Variants of a minibinder against a DUF551 protein

The starting design was a helical minibinder of 82 residues, set against a DUF551 domain-containing protein from Pseudomonadota. Every structure and outcome described here reflects a computed view of the interface, and none was measured in a laboratory.

Target sequence: MSHLKDKLPKNWVLIQEEKESIFSNELKRELILGHVLFDKKAVAIARKEGEDDILFFFENQEDQYAEVHLTWNHETNPIWPSTLLFRSFNDWKKTIEDDDSE

Starting binder sequence: MRPEEIFRRYEELKREVGNPDNKLLEAFAYFRRFLATDDPSKLRFYRRQIRGAIKQLKEKDPEQYEFFKEVAEAALEELKKR

The two are predicted to dock like this:
């Protein structure tokens, strides 16, 4: 049983292993040179139910987690897709909980 | 500071700096959208992205954050009104 599943904030669900590549490949497809996540190896961890917000994990960087709003478009401006960076899972989770309590 | 004053000052500062950080550009792109919608789910999404972008700017490029601080903080105050 995954310990991460029990720690996810409300409305976020674990991405199943067999579906992970759908999201990580889509991220790679949307990224162009100049984007903060360009050419980084991502693993899709969790998805917000009913939304295109995905939490990605990166093993080899200081900000190990990114919340990305996938657009399902080929982007031409390296600002997009919108990306929020977090040093840890708990830092990310706290921002979700803080937003929900507002 | 009123929203139109925020954007006027932002554009002036953007011209002065010459190479605005992508997080600054992102924050103000979303701030325009935030002010133009009444959809509660979009308001929540834009607010999260604006706060996050300004926080990341402050952490990753504090000199540029300080240069834009007046407009960045004014935008954050506007988020609280809706």
């Amino acid at each position: 049983m995954s310990h991460l599943k029990d720690k996810l904030p409300k409305n976020w669900v674990l991405i199943q292993e067999e579906k992970e590549s759908i999201f990580s490949n889509e991220l790679k497809r949307e990224l162009i040179l100049g984007h903060v996540l360009f050419d980084k190896k991502a693993v899709a961890i969790a998805r917000k139910e009913g939304e295109d917000d995905i939490l990605f994990f990166f093993e080899n960087q200081e900000d190990q987690y990114a919340e990305v709003h996938l657009t399902w478009n080929h982007e031409t401006n390296p600002i997009w897709p919108s990306t929020l960076l977090f040093r840890s899972f708990n830092d990310w989770k706290k921002t979700i909980e803080d937003d929900d309590s507002e | 500071m009123r929203p139109e004053e925020i954007f006027r000052r932002y554009e002036e500062l953007k011209r002065e700096v010459g190479n605005p950080d992508n997080k600054l550009l992102e924050a103000f792109a979303y701030f325009r959208r935030f002010l133009a919608t009444d959809d509660p789910s979009k308001l929540r999404f834009y607010r999260r992205q604006i706060r996050g972008a300004i926080k990341q700017l402050k952490e990753k490029d504090p000199e540029q954050y300080e240069f834009f601080k007046e407009v960045a903080e004014a935008a954050l105050e506007e988020l609280k009104k809706r």

The binder met the target with its second and third helices. From helix 2, N22, L25, E26, A29 and Y30 gathered around I79 and W80 on a target loop. Binder Y30 also hydrogen-bonded to target S82, and binder K23 to the backbone of target T83.

From helix 3, F45 rested on target H69, while Q49 and Q56 lay along the target strand carrying L84 and L85. Binder R48, R51 and K60 formed salt bridges with acidic target residues. Each variant below carried one binder mutation, made in the best design so far, the incumbent, and was judged against it.

1. The Q56N variant was predicted to bind far more tightly than the starting design and became the incumbent. On helix 3, glutamine had lain against target L84 and L85 and hydrogen-bonded to the L85 backbone. Asparagine, one methylene shorter, kept the bond and the packing at L85 but let go of L84, and binder E26 lost its contact with target I79. The shorter amide may have made the same bond with less flexibility to give up.

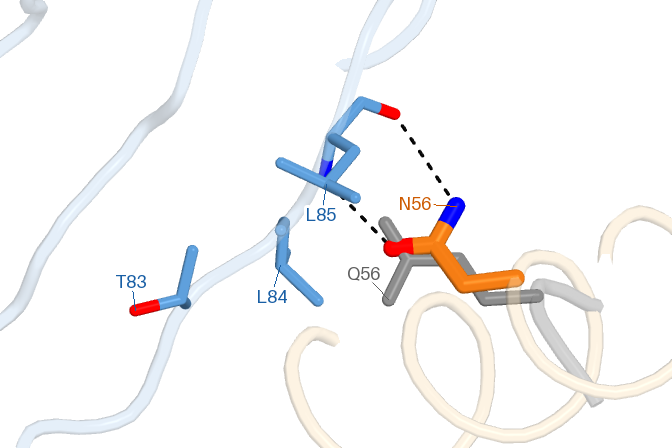
Q56N is shown with the old side chain in gray, the new one in orange, and target T83, L84 and L85 in blue. In every panel, a dashed line is a polar contact in that particular model; a bond that most other predictions lack is treated as absent in the text.

2. Following F45A, predicted binding was sharply reduced. The phenyl ring on helix 3 had rested on target H69, whereas alanine made no lasting contact. Binder E26 and Q49 gained hydrogen bonds to target S82, and binder R48 came away from target L84. The added polar contacts apparently could not replace the broad surface of the ring.

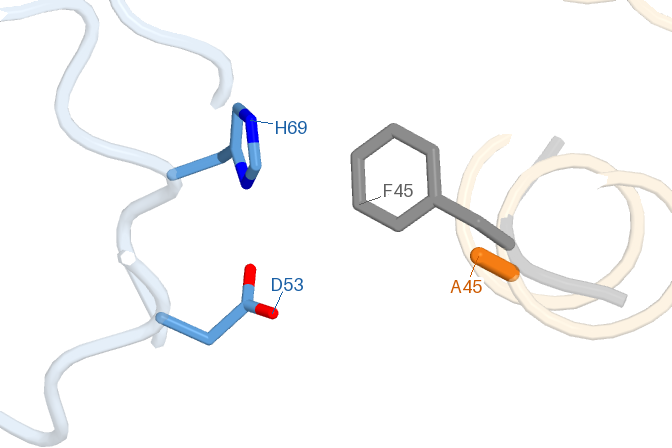
F45A is shown beside target D53 and H69.

3. Against the incumbent, K23I was predicted to lose on binding by a wide margin. Lysine had reached from helix 2 to the backbone of target T83. Isoleucine found no steady partner, and the binder sat differently on the target. A shorter, branched side chain probably gave up the hydrogen bond without reaching anything in exchange.

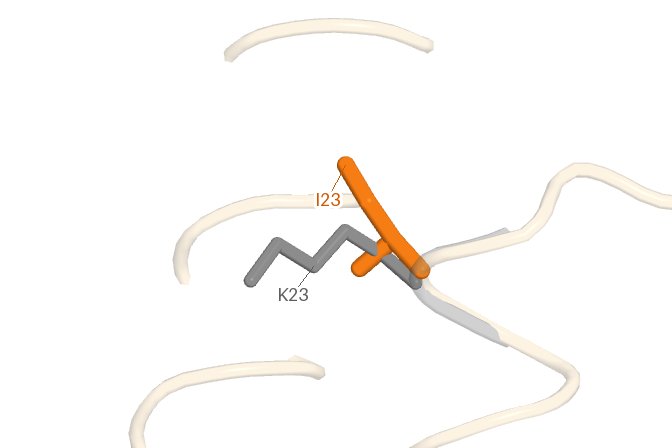
K23I is shown with the old binder laid onto the new pose, with no target residue near enough to draw.

4. Binding affinity following Y30R was computed to be much lower. The helix 2 tyrosine had covered target W80 and S82 and hydrogen-bonded to the serine. With arginine, the binder could not be placed reliably, so no new contacts could be read. Tyrosine plausibly suited this spot by offering both a flat ring to the tryptophan and a hydroxyl for hydrogen bonding.

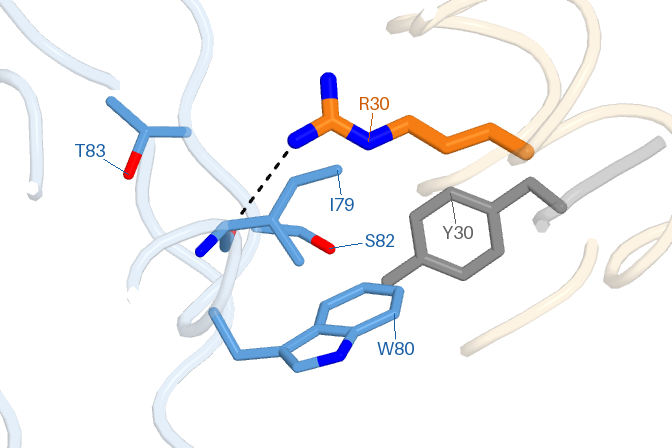
Y30R is shown with target I79, W80, S82 and T83.

5. The N22Y variant was predicted to bind far more loosely than the incumbent. In the incumbent, this helix 2 asparagine hydrogen-bonded to the backbone of target G34 and touched target I79, linking separate loops. The tyrosine variant had no dependable binding position. Its ring may have been too large for a space that a small amide fitted.

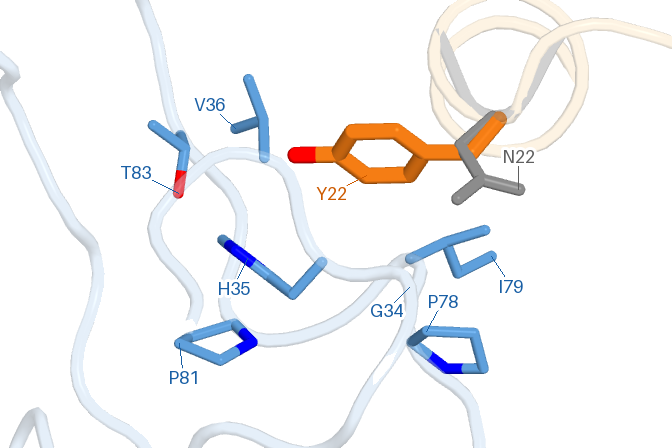
N22Y is laid onto the earlier design's pose, near target residues including G34, H35, V36 and I79.

6. Following A53L, modelled binding was greatly weakened. The alanine, on helix 3, had only grazed target L84, and with leucine the arrangement of the complex became uncertain. A light contact need not mean that there is room to fill: the small side chain may have been what let the helix lie close to the target strand.

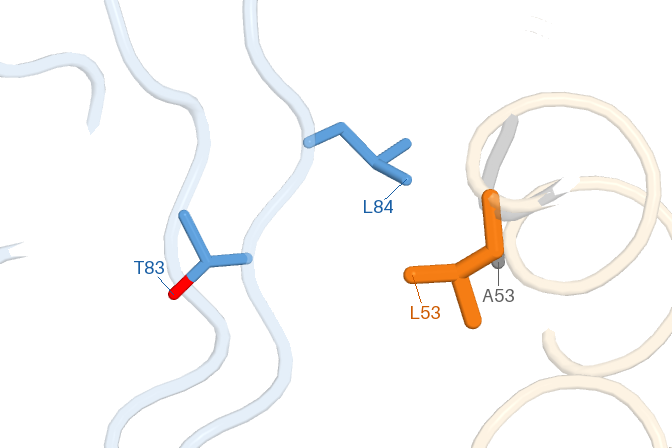
A53L is shown next to target T83 and L84.

7. Set against the incumbent, K23A lost heavily on predicted binding. Alanine removed the side chain that had hydrogen-bonded to the backbone of target T83, and no trustworthy placement emerged. As with isoleucine, the likely trouble was that this part of helix 2 lost its hold on the target and received no substitute.

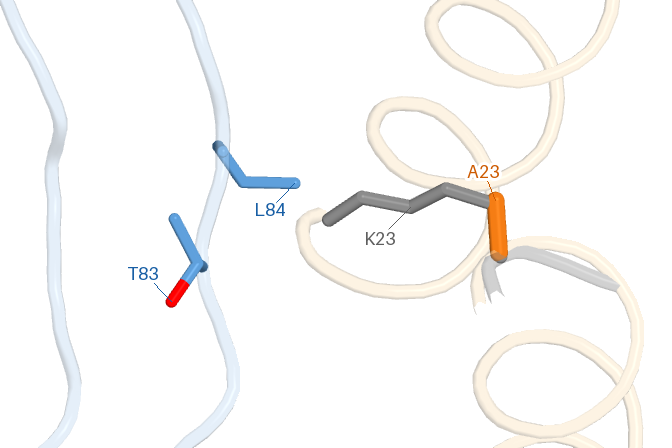
K23A is overlaid on the earlier design's pose, with target T83 and L84.

8. Affinity after N56W came out far lower in the prediction. Asparagine had nestled against target L85 and bonded to its backbone, while the tryptophan variant could not be positioned with confidence. Reaching a strand's backbone takes a close approach, which the bulky indole probably obstructed.

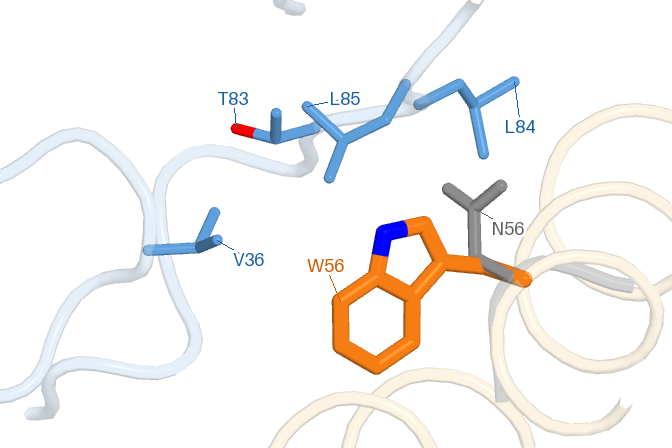
N56W is laid onto the earlier design's pose, among target V36, T83, L84 and L85.

9. The F45Q variant was expected to hold the target much less tightly than the incumbent did. Glutamine replaced the ring's packing on target H69 with a hydrogen bond to the same residue, and binder E26 and Q49 picked up bonds to target S82. Polar groups must shed water to pair with each other, so these bonds may have been worth less than the aromatic contact they replaced.

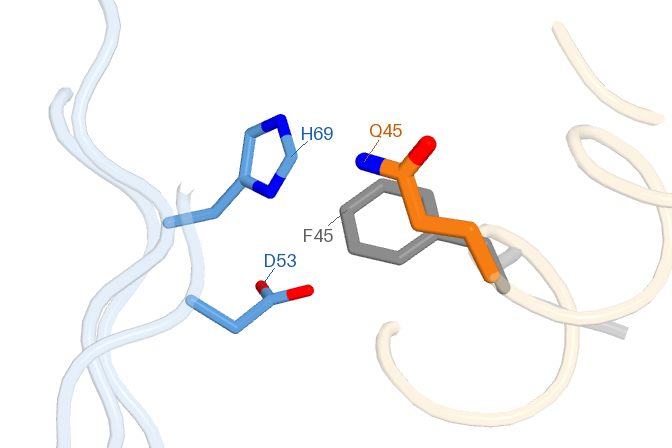
F45Q is shown with target D53 and H69.

10. Following R48W, predicted binding fell steeply. From helix 3, arginine had formed salt bridges with target E67 and D99, hydrogen-bonded to the side chain and backbone of target T95, and lain against target L84 and I96. Tryptophan left the binding mode unresolved. It offered nonpolar surface, but presumably could not stand in for the charge and hydrogen-bond donors of a guanidinium group.

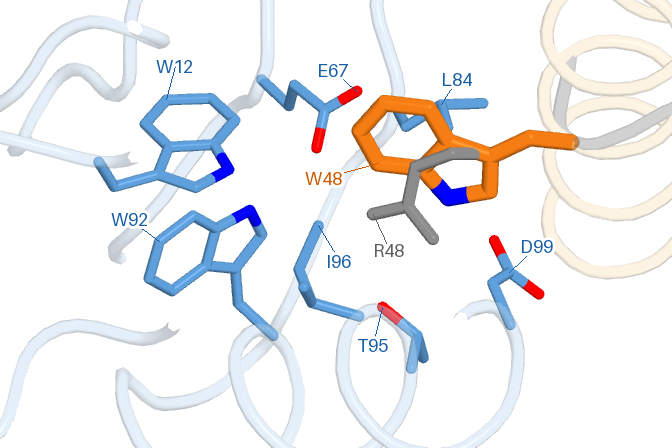
R48W is laid onto the earlier design's pose, with target residues including E67, L84, T95, I96 and D99.

11. Against the incumbent, L25F was predicted to lose on binding. Leucine on helix 2 had leaned on target I79. Phenylalanine kept no consistent contact, and the binder adopted a different pose. Both residues are hydrophobic, which suggested that the size or shape of the side chain mattered beside this loop.

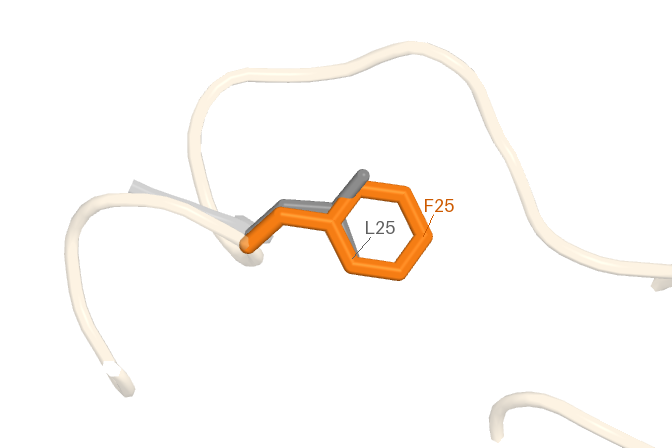
L25F is shown with the old binder laid onto the new pose, where no target residue lies close enough to be drawn.

12. Computed affinity following F45V turned out much lower. Where phenylalanine had met target H69, valine gave no reliable complex to inspect. Hydrophobic character alone seemed insufficient here. Valine has a short reach, and its branching close to the backbone also makes it a poorer fit for a helix.

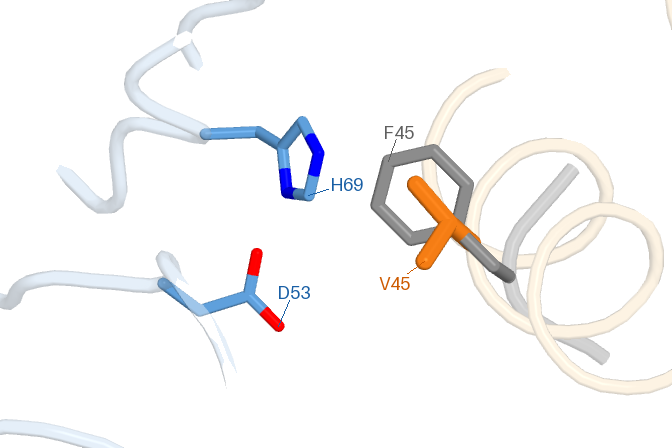
F45V is shown near target D53 and H69.

13. The F45H variant was modelled as a far looser binder than the incumbent. Histidine lay against target H69 just as phenylalanine had, so the contacts did not explain the drop. One possibility is that a smaller, more polar ring gained less from being buried there.

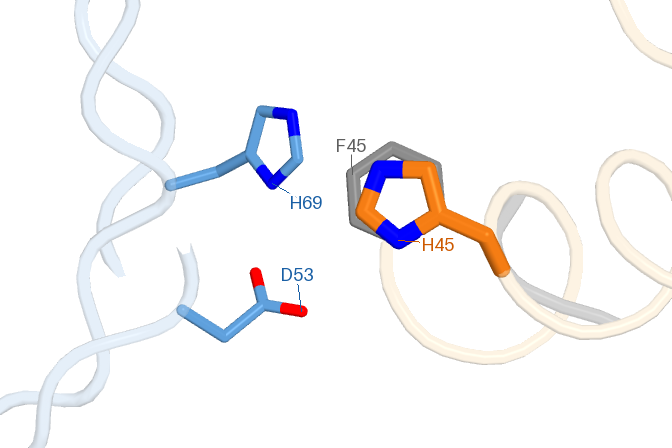
F45H is shown alongside target D53 and H69.

14. Following R48K, binding was predicted to be greatly reduced. Lysine preserved the positive charge, yet the binder no longer had a well-defined position. Arginine's flat guanidinium donates hydrogen bonds in several directions, and lysine's amine probably could not engage target E67, T95 and D99 together. Taken with R48W, this suggested that neither charge nor bulk was enough alone.

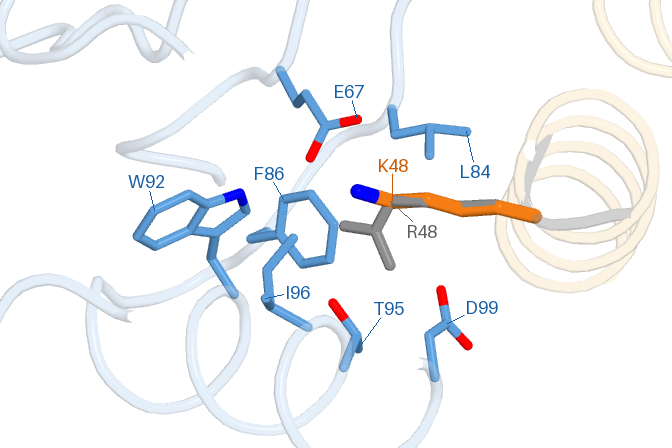
R48K is overlaid on the earlier design's pose, with target residues including E67, T95, I96 and D99.

15. Against the incumbent, K23F won on predicted binding and was carried forward with Q56N. The hydrogen bond to the backbone of target T83 disappeared, but the ring settled against target V36 and L85, and binder Q49 gained a hydrogen bond to target S82. The lysine's bond was therefore replaceable. Phenylalanine appeared to reach a hydrophobic patch that isoleucine and alanine had been too short, or unsuitably shaped, to use.

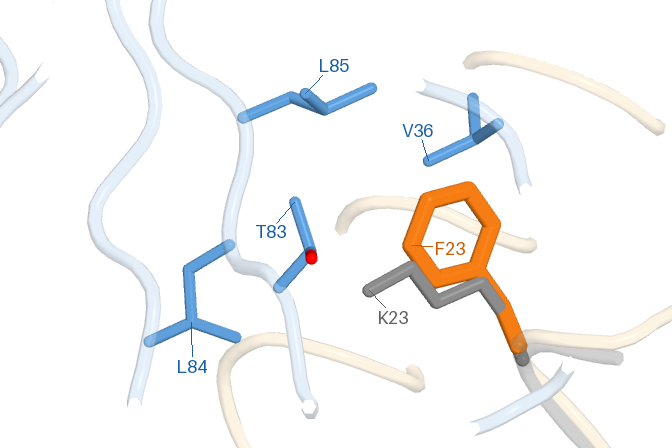
K23F is shown with target V36, T83, L84 and L85.

16. Predicted affinity following F45Y was about unchanged, and the incumbent kept its phenylalanine. Tyrosine only brushed target D53, H69 and S82, in place of the firmer contact with H69. Binder E26 gained a hydrogen bond to target S82, and binder R48 shifted its packing from target L84 to D99. Given the other substitutions here, a six-membered aromatic ring seemed to be what mattered, although tyrosine's light contacts did not show why.

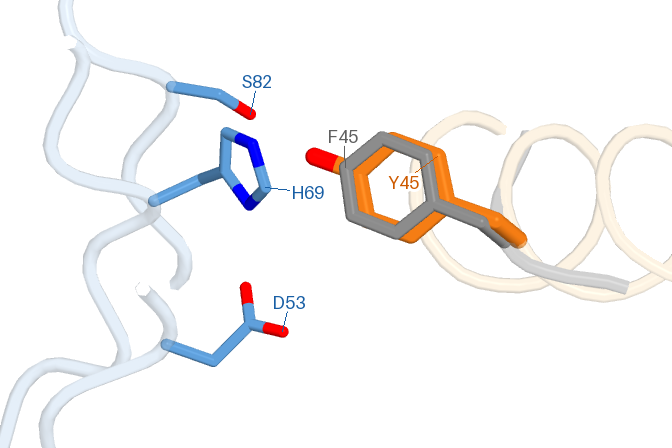
F45Y is shown beside target D53, H69 and S82.

17. The R51Y variant was predicted to bind about as well as the incumbent and was not kept. In the incumbent, this helix 3 arginine formed a salt bridge with target E102, whereas tyrosine made no persistent contact. That glutamate ends the target sequence shown, and an ion pair with a possibly mobile, water-exposed end may have contributed little.

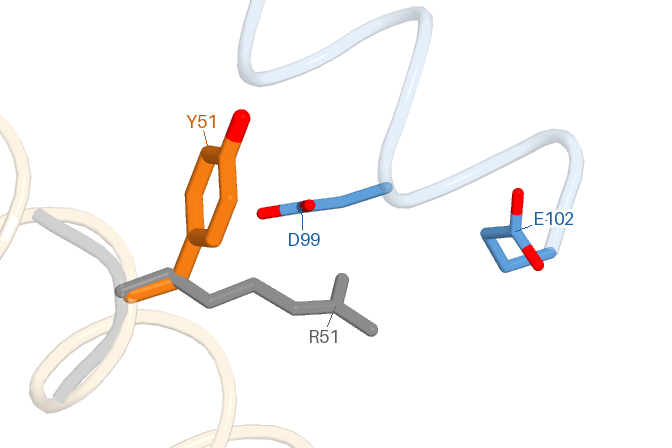
R51Y is shown with target D99 and E102.

18. Following E26L, predicted binding was greatly enhanced, and the mutation joined Q56N and K23F in the incumbent. Glutamate on helix 2 had rested against target S82. Leucine kept that contact and added target W80, while binder R48 lost its packing on target L84. The gain plausibly came from placing a nonpolar side chain beside the indole and removing a carboxylate that was costly to bury.

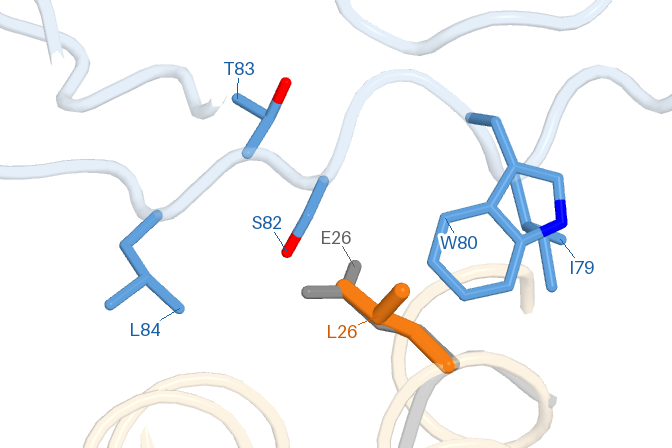
E26L is shown among target I79, W80, S82, T83 and L84.

19. Compared with the incumbent, N56D lost on predicted binding, so asparagine stayed. Aspartate retained both the packing on target L85 and the hydrogen bond to its backbone. Binder K55 also bonded to that backbone, and binder R48 regained target L84, so the contacts did not account for the loss. A negative charge may have been harder to bury than a neutral amide, especially against an acidic target.

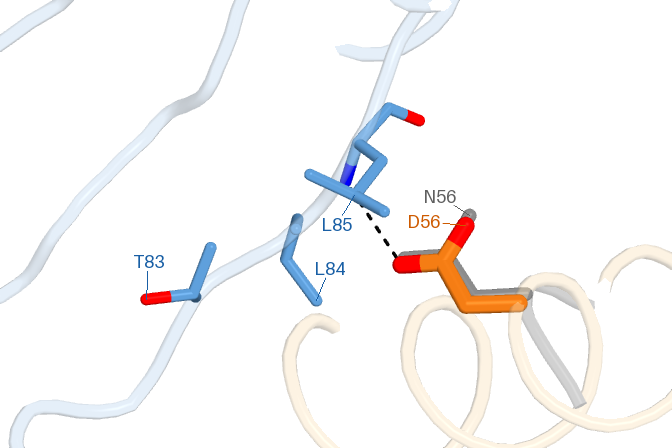
N56D is shown next to target T83, L84 and L85.

The best design overall was K23F/E26L/Q56N. It was predicted to bind far better than the starting design, and its interface was modelled with confidence.

Final binder sequence: MRPEEIFRRYEELKREVGNPDNFLLLAFAYFRRFLATDDPSKLRFYRRQIRGAIKNLKEKDPEQYEFFKEVAEAALEELKKR

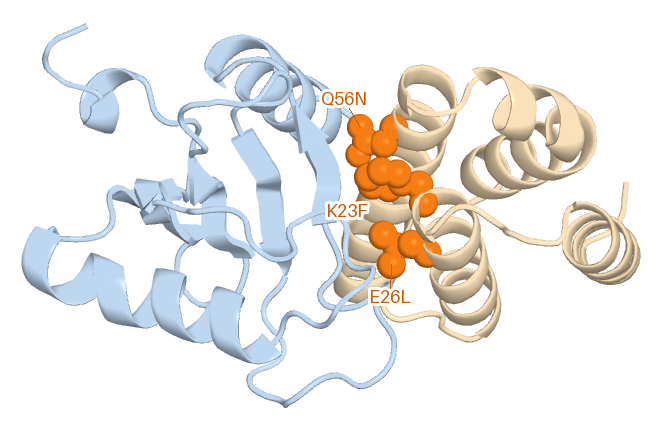
The whole final complex is shown with the target in pale blue, the binder in pale orange, and the side chains of K23F/E26L/Q56N as orange spheres.

On binder helix 2, the predictions favored well-fitted, largely nonpolar cover for the target's I79 and W80 loop. Binder L25 met I79, while binder L26 and Y30 met W80 and nearby S82, with binder A29 and R33 also touching the tryptophan. Position 23 did best with a phenylalanine that reached target V36 and L85, and position 22 with a small amide that could bond to the backbone of target G34.

On binder helix 3, they favored arginine at 48 for target E67, T95 and D99, phenylalanine or tyrosine at 45 near target H69, a small residue at 53, and a short, neutral amide at 56 for the backbone of target L85. The salt bridge from binder R51 appeared dispensable, and the contacts of binder Q49 and K60 were not tested by mutation.

The predictions argued against added bulk at binder positions 22, 25, 53 and 56, shorter aliphatic side chains at 23 and 45, glutamine or histidine at 45, and acidic residues at 26 and 56. They also disfavored trading Y30 for arginine, or R48 even for lysine. In these models, the target rewarded side chains of suitable reach and shape more reliably than it rewarded extra hydrogen bonds.